The antibody covers one face of a short helix near the start of the target, a CsbD family protein from Actinomycetota. This face is greasy and basic at once: leucines and a phenylalanine lie among arginines and a lysine, with a methionine at the very tip. Farther along, a threonine, an alanine and a second methionine widen the patch. A binder here needs nonpolar side chains for the greasy part and polar or acidic ones for the basic part. The structures and the changes in binding described here are all computed; none has been measured.

Target sequence: MGFLDRLLGRGKKTAGEMTGDSSMKSEGMHQEQQGMAEDRAETAEGMAQAEREKAAEHQAERDS

Starting antibody, VH and VL: VH: QVQLVQSGAEVKKPGSSVKVSCKASGYTESLKLINWVRQAPGQGLEWIGQIIPADGITNYNAKFQGRVTITVDKSTTTAYMELSSLRSEDTAVYFCAGLARLSSGAIGVYWGQGTTVTVSS VL: DIQMTQSPSSLSASVGDRVTITCKASQDVDDELAWYQQKPGKAPKFLIYYASNLHWGVPDRFSGSGSGTDFTLTISSLQPEDFATYFCQQLYDLPFTFGQGTKLEIK

Computed backbone of the complex, before any changes:
């Protein structure tokens, strides 16, 4: 779930900026980027699944 | 599945402090982020701040910076929000809200029942 | 801080109506927009995240759209249990600000 990783990363990045903790800021940025990458993967899988379901539906119509 | 139960209503005088508790039960390991939100009578929602329980990392709305402290006691699975130097405009219902990572990969969103804080002389 | 402005502030509608509520951000928030439903005396209920994704358990008569600065919540056929106040919230930058709310009342 990329949503939660985005929020957690955003929180760590902001806290690192506010306290001058560059390690925490960097960790937050990486976790935020990881969340965005997870969301792209989820979107791609959702689109691929929708295409598989549509293809199966069209095949069922032909076979009827 | 997580339940969040908040402490009871409070009546406070201006200049004092209030500490609202939010006790988590159930699969509390799944809770990754706790937000605090308030709502003045007849008004909208206002974000106060958050805590990441794993690391104790906090962020606060600048409006409350210097007056608010959010903490977690891991041994009791209880989060706290303390607001100091209370004013009449701090009269509101205070909510905790937890974001969880479920085993399915979905997000769990759980709210406490709210705590009414009334500030009056 | 990013300001969130909802329109209308209140709305009267009948059961079965199609209802549209809008939310405008003071700056680009990508798709980082959530919608909540709140009934009197209750905590808010999470409805939609990423502008258009239904949270599990939310009826599919609810839908969301938009990106950038302009967002819309739509209820396709209003039910009695949908009379409530609705809030948007941006999750793009801290502090995570809410819109002022839209009260949906029975006509």
């Amino acid at each position: 779930m990329g949503f939660l990783d985005r929020l957690l990363g955003r929180g760590k990045k902001t806290a690192g900026e506010m306290t001058g903790d560059s390690s925490m800021k960097s960790e937050g940025m990486h976790q935020e980027q990881q969340g965005m990458a997870e969301d792209r993967a989820e979107t791609a899988e959702g689109m691929a699944q929708a295409e598989r379901e549509k293809a199966a539906e069209h095949q069922a119509e032909r076979d009827s | 599945q997580v339940q969040l139960v908040q402490s009871g209503a409070e009546v406070k005088k201006p200049g004092s402090s209030v500490k609202v508790s939010c006790k988590a039960s159930g699969y509390t390991e799944s809770l990754k982020l706790i937000n605090w939100v308030r709502q003045a009578p007849g008004q909208g929602l206002e974000w106060i701040g958050q805590i990441i329980p794993a690391d104790g990392i906090t962020n606060y709305n600048a409006k409350f910076q210097g007056r608010v402290t959010i903490t977690v006691d891991k041994s009791t699975t209880t989060a706290y929000m303390e607001l100091s130097s209370l004013r009449s405009e701090d009269t509101a219902v205070y909510f905790c809200a937890g974001l969880a990572r479920l085993s399915s990969g979905a997000i769990g969103v759980y709210w406490g029942q709210g705590t009414t804080v009334t500030v009056s002389s | 801080d990013i300001q969130m402005t909802q329109s209308p502030s209140s709305l009267s509608a009948s059961v079965g109506d199609r209802v549209t509520i809008t939310c405008k951000a003071s700056q680009d928030v990508d798709d980082e927009l959530a919608w909540y439903q709140q009934k009197p005396g209750k905590a808010p209920k999470f409805l939609i995240y990423y502008a258009s994704n239904l949270h599990w358990g939310v009826p599919d008569r609810f839908s969301g759209s938009g990106s950038g600065t302009d967002f819309t919540l739509t209820i396709s056929s209003l039910q009695p249990e949908d009379f409530a106040t609705y809030f948007c919230q941006q999750l793009y930058d801290l502090p995570f600000t809410f819109g002022q709310g839209t009260k949906l009342e029975i006509k």

Residues are numbered sequentially along each chain, not by an antibody scheme. In the starting model, VH K32, L33 and L99 lie against target L4 and L8, VH I107 covers target M1 and F3, and VH R101 pairs with target D5. VH N59 hydrogen-bonds to the target backbone at G11 and A15. From VL, F46, Y49, Y50 and L91 surround target F3, while E32 forms salt bridges with target R6 and R10. This antibody is the first reference.

## VH I107L with VL Y49Q

VH I107, in CDR-H3, contacts target M1 and F3. VL Y49, a framework residue, also rests against target F3. The mutant carries leucine at the first position and glutamine at the second.

For binding to the target, this pair of replacements is predicted to be inconsequential, and the reference stays as it is. L107 keeps both of its neighbors and Q49 stays beside target F3. Leucine and isoleucine are alike in size and polarity, which probably explains part of the neutrality.

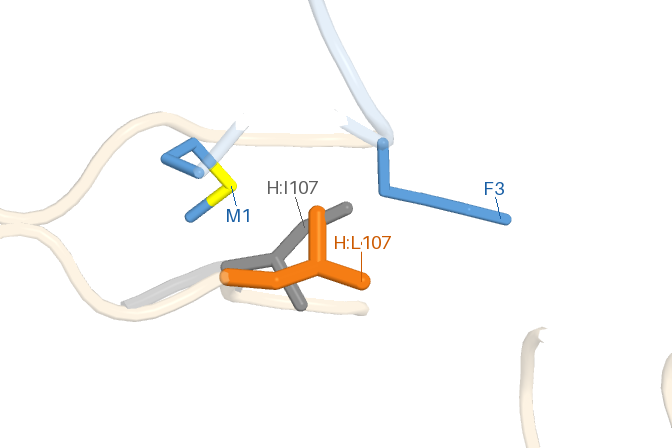
VH I107L, with the old side chain in gray, the new one in orange and target residues M1 and F3 in blue. The close-ups each come from a single predicted structure, whose polar contacts are dashed; the description keeps to bonds found in a majority of the models.

## VH K32G with VH D55S

VH K32, in CDR-H1, lies along target L4 and L8. VH D55, in CDR-H2, forms a salt bridge with target K12, though it also sits near the like-charged target E27. Glycine replaces the lysine and serine the aspartate.

By the model's reckoning, the K32G/D55S mutant is a weaker binder than the reference, which is retained. G32 has only a marginal contact with target L8, and S55 has no lasting contact at all. The likely reason is lost substance: glycine has no side chain to cover the leucines, and serine has no charge to offer K12. The two losses cannot be separated here.

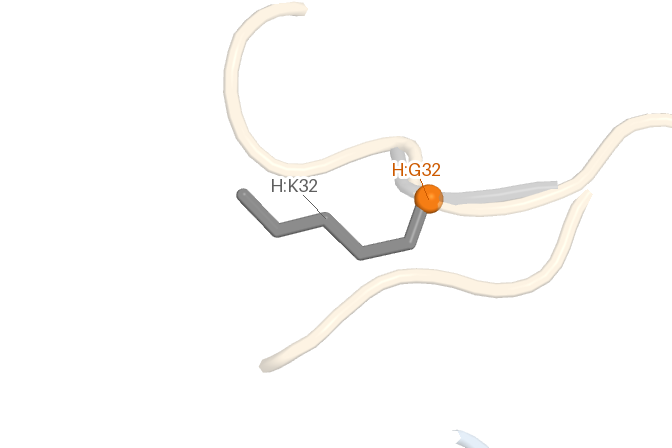
VH K32G, with the old binder laid onto the mutant's pose and no target residue close enough to be drawn.

## VH D55Y with VH V109I

The reference still has VH D55 paired with target K12. VH V109, in CDR-H3, has no lasting contact with the target. The mutant places tyrosine at 55 and isoleucine at 109.

The D55Y/V109I mutant shows reduced predicted binding to the target, so the reference stands. Y55 does lie against target K12, but VH I52 and I57 both lose their own contacts with that lysine, and I109 remains out of touch. Tyrosine brings size without the negative charge that suits a lysine, a plausible cause of the loss.

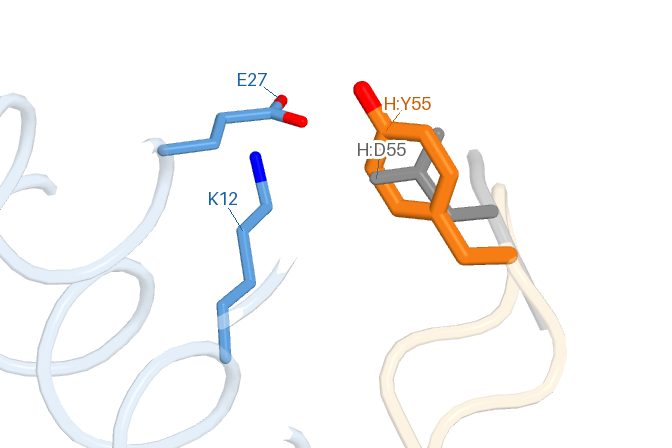
VH D55Y beside target residues K12 and E27.

## VL Y50L with VL Y92N

VL Y50, in CDR-L2, contacts target F3, R6 and D39, and its side chain hydrogen-bonds to D39 and to the backbone of F3. VL Y92, in CDR-L3, uses its own backbone to hydrogen-bond to target R10. Leucine replaces the first tyrosine and asparagine the second.

For binding to the target, the two replacements together are predicted to be beneficial, and this mutant becomes the new reference. L50 keeps target F3 and R6 but gives up the hydrogen bonds, while N92 only grazes R10. Elsewhere, VL D31 now forms a salt bridge with target R6 and VL L94 reaches R10, though VL F96 leaves L7. Leucine's nonpolar character may suit F3, but the contacts do not fully account for the gain.

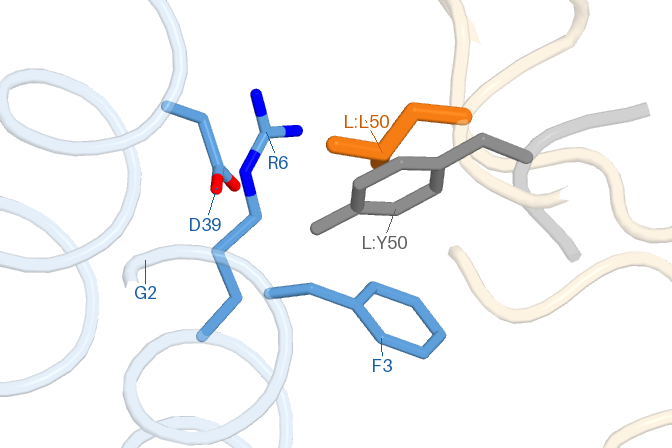
VL Y50L beside target residues G2, F3, R6 and D39.

## VH L33K with VL Y49K

In the current reference, VH L33, in CDR-H1, is lodged against target L7 and L8, and VL Y49 still rests on target F3. Both residues become lysine.

By the model's reckoning, the L33K/Y49K mutant is a far weaker binder than the reference, which is kept. The model no longer settles on a trustworthy placement for the antibody, so no new contacts can be read. A charged lysine is a poor match for two leucines, which may be why position 33 does not tolerate it, but the paired change leaves the blame unassigned.

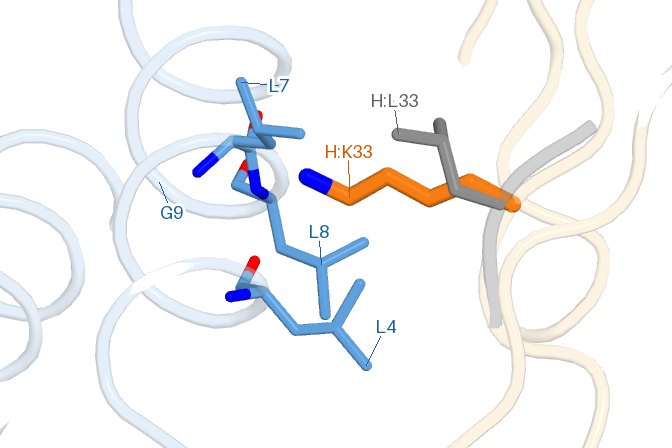
VH L33K, with the mutant laid onto the reference's pose, beside target residues L4, L7, L8 and G9.

## VH L33P with VL N53Q

VH L33 faces target L7 and L8 as before. VL N53, in CDR-L2, makes no lasting contact with the target. The replacements are proline and glutamine.

The L33P/N53Q mutant shows sharply reduced predicted binding to the target, and the reference is unchanged. Again the antibody has no dependable position on the helix. Proline is smaller than leucine and probably fills the space beside the two target leucines less well.

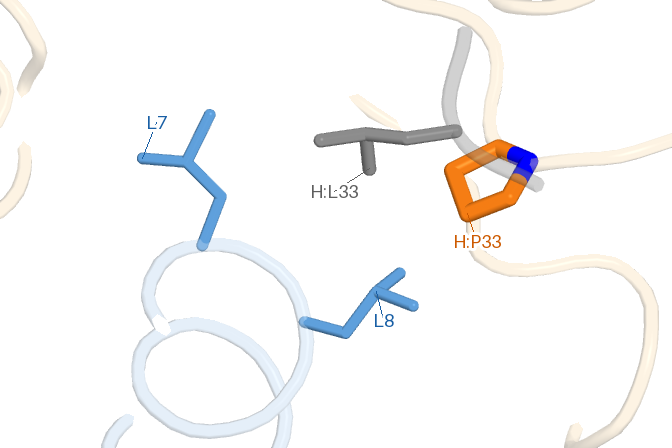
VH L33P, with the mutant laid onto the reference's pose, beside target residues L7 and L8.

## VH I57L with VL D31W

VH I57, in CDR-H2, touches target M24. VL D31, in CDR-L1, holds the salt bridge with target R6. The mutant has leucine at the first position and tryptophan at the second.

For binding to the target, this combination is predicted to be very harmful, and the reference carries on. L57 actually gains neighbors, meeting target K12 and A15 as well as M24, whereas W31 finds no stable partner. Losing a negative charge opposite R6 is the likelier cause, although the mutant does not isolate it.

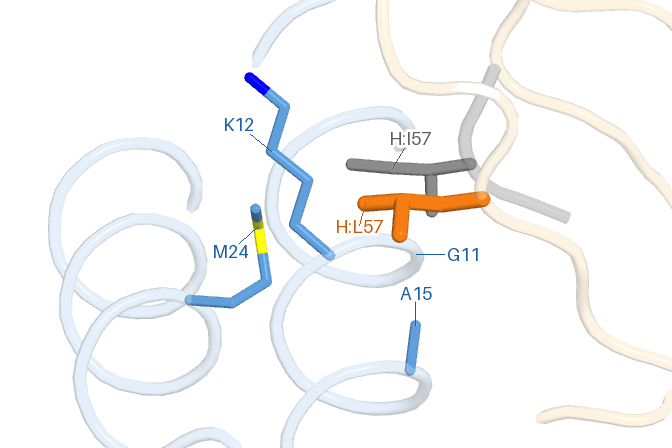
VH I57L beside target residues G11, K12, A15 and M24.

## VL E32N with VL Y49K

VL E32, in CDR-L1, forms salt bridges with target R6 and R10, and VL Y49 lies on target F3. Asparagine replaces the glutamate, and lysine the tyrosine.

By the model's reckoning, the E32N/Y49K mutant is a stronger binder than the reference and takes its place. N32 hydrogen-bonds to both arginines, K49 still lies along F3, and VL F96 returns to target L7. Charge alone would argue against this result, since a negative residue is lost and a positive one added near a basic helix. The regained contact with L7 may help, but the cause remains open. Y49K also shows that lysine at this position can belong to a favored design, which shifts suspicion for the earlier double-lysine failure toward VH L33K.

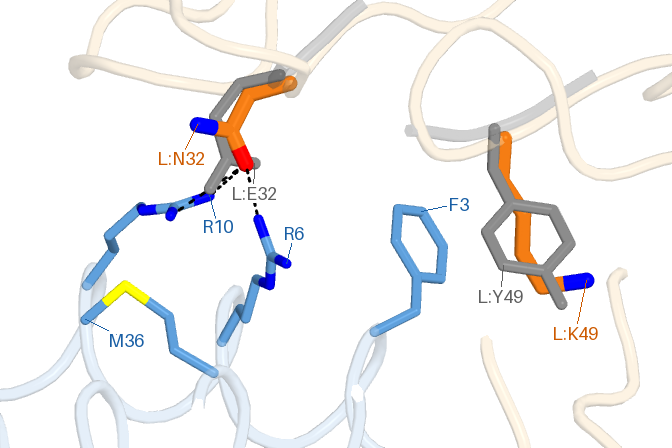
VL E32N and Y49K beside target residues F3, R6, R10 and M36.

## VH T58S with VH N59L

Both positions are in CDR-H2. VH T58 has only a slight contact with target A15. VH N59 contacts target T14, and its side chain hydrogen-bonds to the backbone of G11 and A15. Serine and leucine take their places.

The T58S/N59L mutant shows greatly reduced predicted binding to the target, so the reference remains. L59 still touches target G11, T14 and A15, but the hydrogen bonds are gone. VL L94 and F96 also lose R10 and L7, respectively. Leucine's nonpolar side chain cannot replace asparagine's hydrogen bonds, which probably accounts for much of the damage.

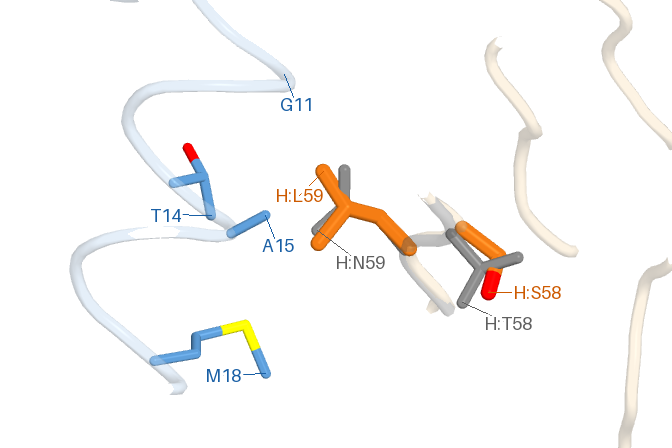
VH N59L and T58S, with the old binder laid onto the mutant's pose, beside target residues G11, T14, A15 and M18.

## VH I107V with VL N92L

In this reference, VH I107 contacts target M1 and L4, and VL N92 scarcely meets target R10. Valine replaces the isoleucine and leucine the asparagine.

For binding to the target, these replacements are predicted to be beneficial together, and the mutant becomes the reference. V107 contacts target M1 and F3, L92 touches R10 as lightly as before, and VH D55 loses its salt bridge with K12. Valine keeps a nonpolar surface against the tip of the helix, but the contacts do not explain the improvement.

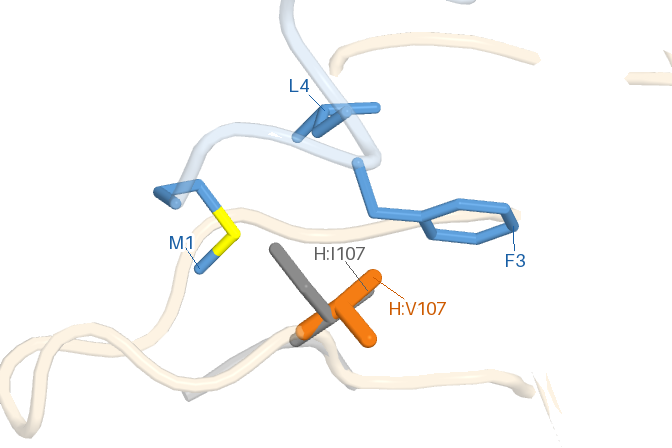
VH I107V beside target residues M1, F3 and L4.

## VH L99R with VH L102M

Both residues belong to CDR-H3. VH L99 covers target L4, while VH L102 has a faint contact with target M1. Arginine and methionine replace them.

By the model's reckoning, the L99R/L102M mutant is a much weaker binder than the reference, which is kept. The predicted placement is too uncertain to interpret. An arginine's charge fits poorly against the nonpolar L4, so L99R is the more suspect change, though not a proven one.

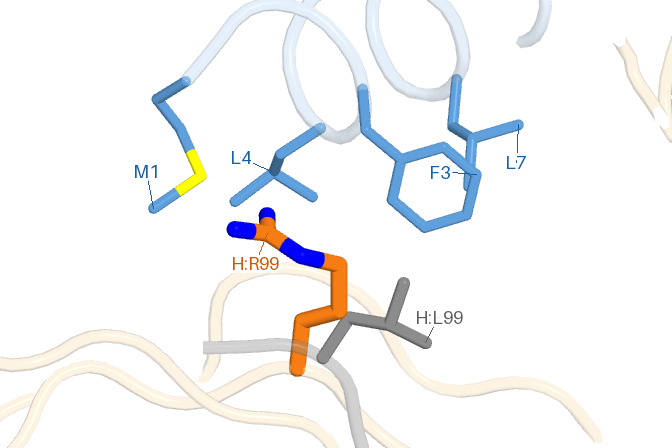
VH L99R, with the mutant laid onto the reference's pose, beside target residues M1, F3, L4 and L7.

## VL L91P with VL L92A

VL L91, in CDR-L3, lies against target F3 and L7, and its backbone hydrogen-bonds to R10. Its neighbor L92 only skims R10. The mutant carries proline and alanine instead.

The L91P/L92A mutant shows reduced predicted binding to the target, and the reference holds. P91 keeps L7 and the backbone hydrogen bond but loses F3. VH V107 also leaves F3, VL L94 leaves R10, and VL F96 leaves L7. Both new side chains are smaller, so thinner nonpolar cover is a reasonable explanation.

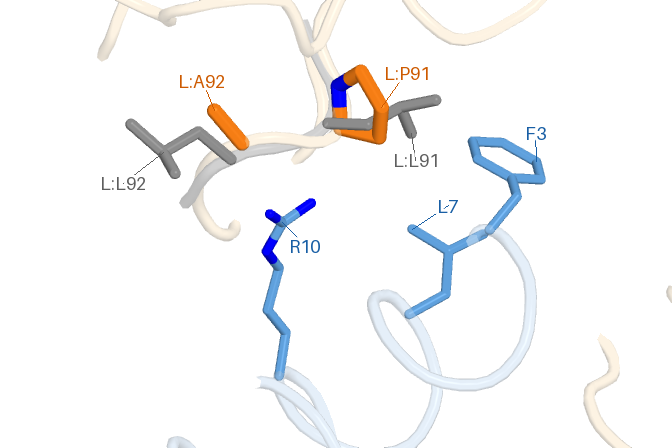
VL L91P and L92A beside target residues F3, L7 and R10.

## VH N59Y with VL L94M

VH N59 makes its two hydrogen bonds to the target backbone, at G11 and A15, and contacts T14. VL L94, in CDR-L3, touches target R10 and T14. Tyrosine and methionine replace them.

For binding to the target, this pair is predicted to be harmful, and the reference is retained. Y59 contacts target T14 and M18 without the hydrogen bonds, and M94 keeps T14 but not R10. VH I52 also shifts from K12 to G11. The bulkier tyrosine probably cannot take up asparagine's role, which agrees with the earlier N59L result.

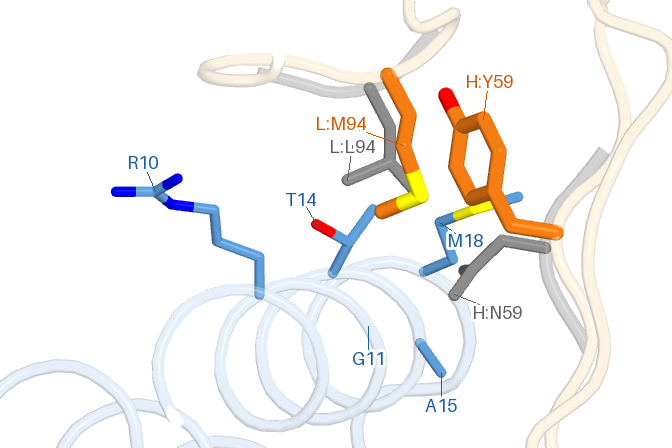
VH N59Y and VL L94M beside target residues R10, G11, T14, A15 and M18.

## VH D55Y with VL N32E

VH D55 now has only a weak contact with target K12, and VL N32 hydrogen-bonds to target R6 and R10. Tyrosine replaces the aspartate, and glutamate returns at VL 32.

By the model's reckoning, the D55Y/N32E mutant is a weaker binder than the reference, which stands. Y55 rests against K12, and E32 regains salt bridges with both arginines. VL L92 adds a backbone hydrogen bond to R10, and VL F96 also contacts that arginine. On paper the interface looks richer, so the contacts do not explain the loss. Removing a negative charge near K12 may contribute.

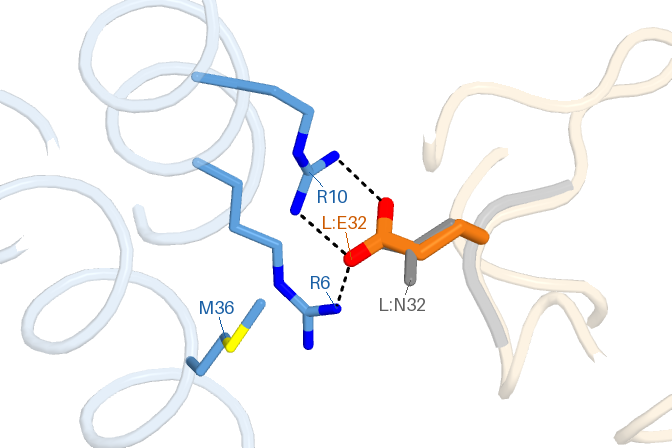
VL N32E beside target residues R6, R10 and M36.

## VL N32Q with VL K49W

VL N32 bridges target R6 and R10 with hydrogen bonds, and VL K49 lies along target F3. Glutamine and tryptophan replace them.

The N32Q/K49W mutant shows strongly reduced predicted binding to the target, leaving the reference in place. Q32 hydrogen-bonds to R10 but not R6, while W49 still contacts F3. VL L94 loses R10, even as VH D55 regains its salt bridge with K12 and both VH G105 and VL L92 add backbone hydrogen bonds, to M1 and R10. Glutamine's greater length may suit the arginine pair less well, but the size of the drop is not explained.

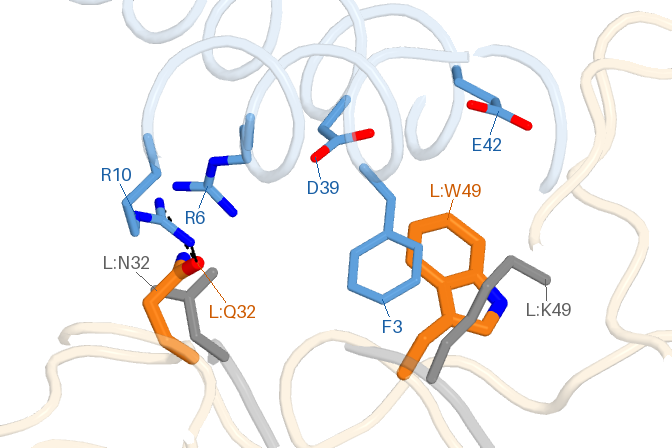
VL N32Q and K49W beside target residues F3, R6, R10, D39 and E42.

## VH L33V with VH A100K

VH L33 contacts target L7 and L8. VH A100, in CDR-H3, lightly brushes target L4. The replacements are valine and lysine.

For binding to the target, the two changes are predicted to be harmful, and the reference stays. V33 keeps L8 but loses L7, and K100 meets L4 no better than alanine did. VH V107 also loses F3, while VH D55 and I57 gain contact with K12. Valine is smaller than leucine, which probably explains the lost reach to L7.

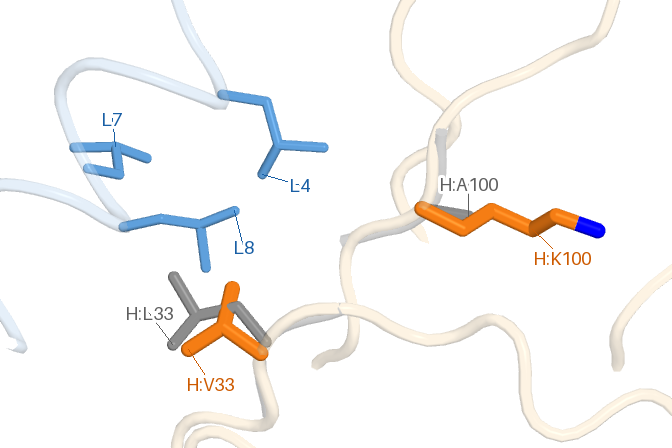
VH L33V and A100K beside target residues L4, L7 and L8.

## VH I57Q with VL F96L

VH I57 contacts target M24, and VL F96, in CDR-L3, covers target L7. Glutamine replaces the isoleucine and leucine the phenylalanine.

By the model's reckoning, the I57Q/F96L mutant is a far weaker binder than the reference, which is kept. Q57 touches target A15 and M24, but L96 has no lasting contact. VH L33 and VL L91 also leave L7, and VL L94 leaves R10. Leucine is smaller than phenylalanine and not aromatic, so poorer cover of L7 is a likely cause, though glutamine's polarity beside M24 may matter too.

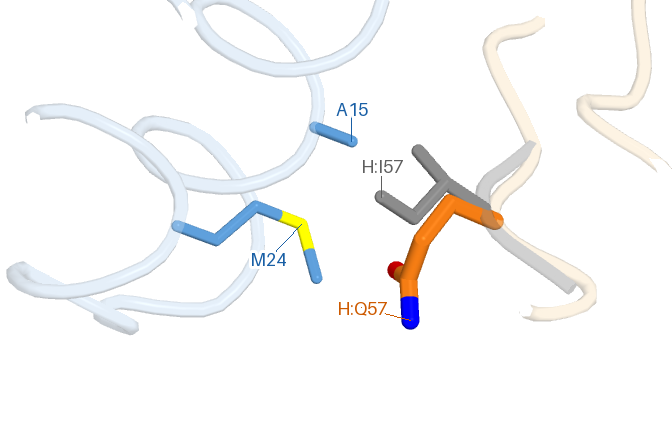
VH I57Q, with the old binder laid onto the mutant's pose, beside target residues A15 and M24.

## The final antibody

The last reference is the best design overall. It differs from the starting antibody by VH I107V and VL E32N, Y49K, Y50L and Y92L. It is predicted to bind far better than the start, with moderate confidence in the modelled interface.

Final antibody, VH and VL: VH: QVQLVQSGAEVKKPGSSVKVSCKASGYTESLKLINWVRQAPGQGLEWIGQIIPADGITNYNAKFQGRVTITVDKSTTTAYMELSSLRSEDTAVYFCAGLARLSSGAVGVYWGQGTTVTVSS VL: DIQMTQSPSSLSASVGDRVTITCKASQDVDDNLAWYQQKPGKAPKFLIKLASNLHWGVPDRFSGSGSGTDFTLTISSLQPEDFATYFCQQLLDLPFTFGQGTKLEIK

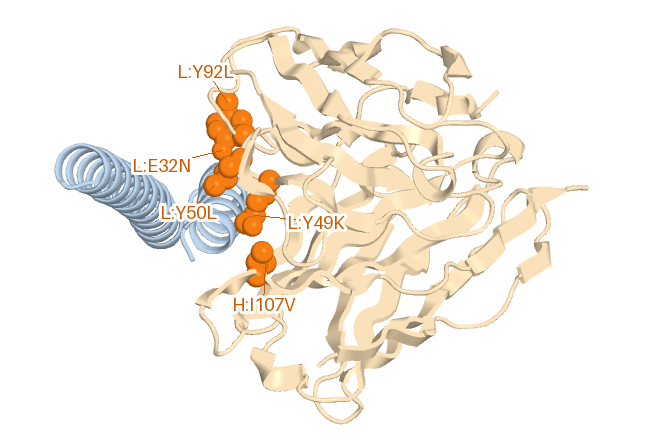
The whole final complex, with the target in pale blue, the binder in pale orange and the side chains that differ from the start shown as orange spheres.

## What this target wants from a binder

The predictions favor nonpolar cover along the leucine face of the helix. VH L33 is the clearest case: lysine, proline and valine all accompany losses there, so a full-sized nonpolar side chain looks best. VH L99 against L4 and VL F96 against L7 seem to need similar character, though each was tested only alongside another change. At the tip, VH 107 accepts isoleucine, leucine or valine.

VH 59 favors asparagine, which hydrogen-bonds to the helix backbone; leucine and tyrosine both lose those bonds and fare worse. Near the arginines, VL N32 appears in the favored design, while glutamate and glutamine accompany losses, so more charge or length is not automatically better. VL D31 is worth keeping opposite R6, and an acid at VH 55 seems preferable near K12, even though its salt bridge is absent from the best model.

Around F3, VL L50 belongs to a favored combination, and VL 49 can be lysine. VL 92 touches little and has no clear rule. The main things to avoid are charge against the leucines, shrinking the side chains that cover them, and giving up the hydrogen bonds of VH N59. Because every mutant combines two changes, these remain leanings to test one at a time.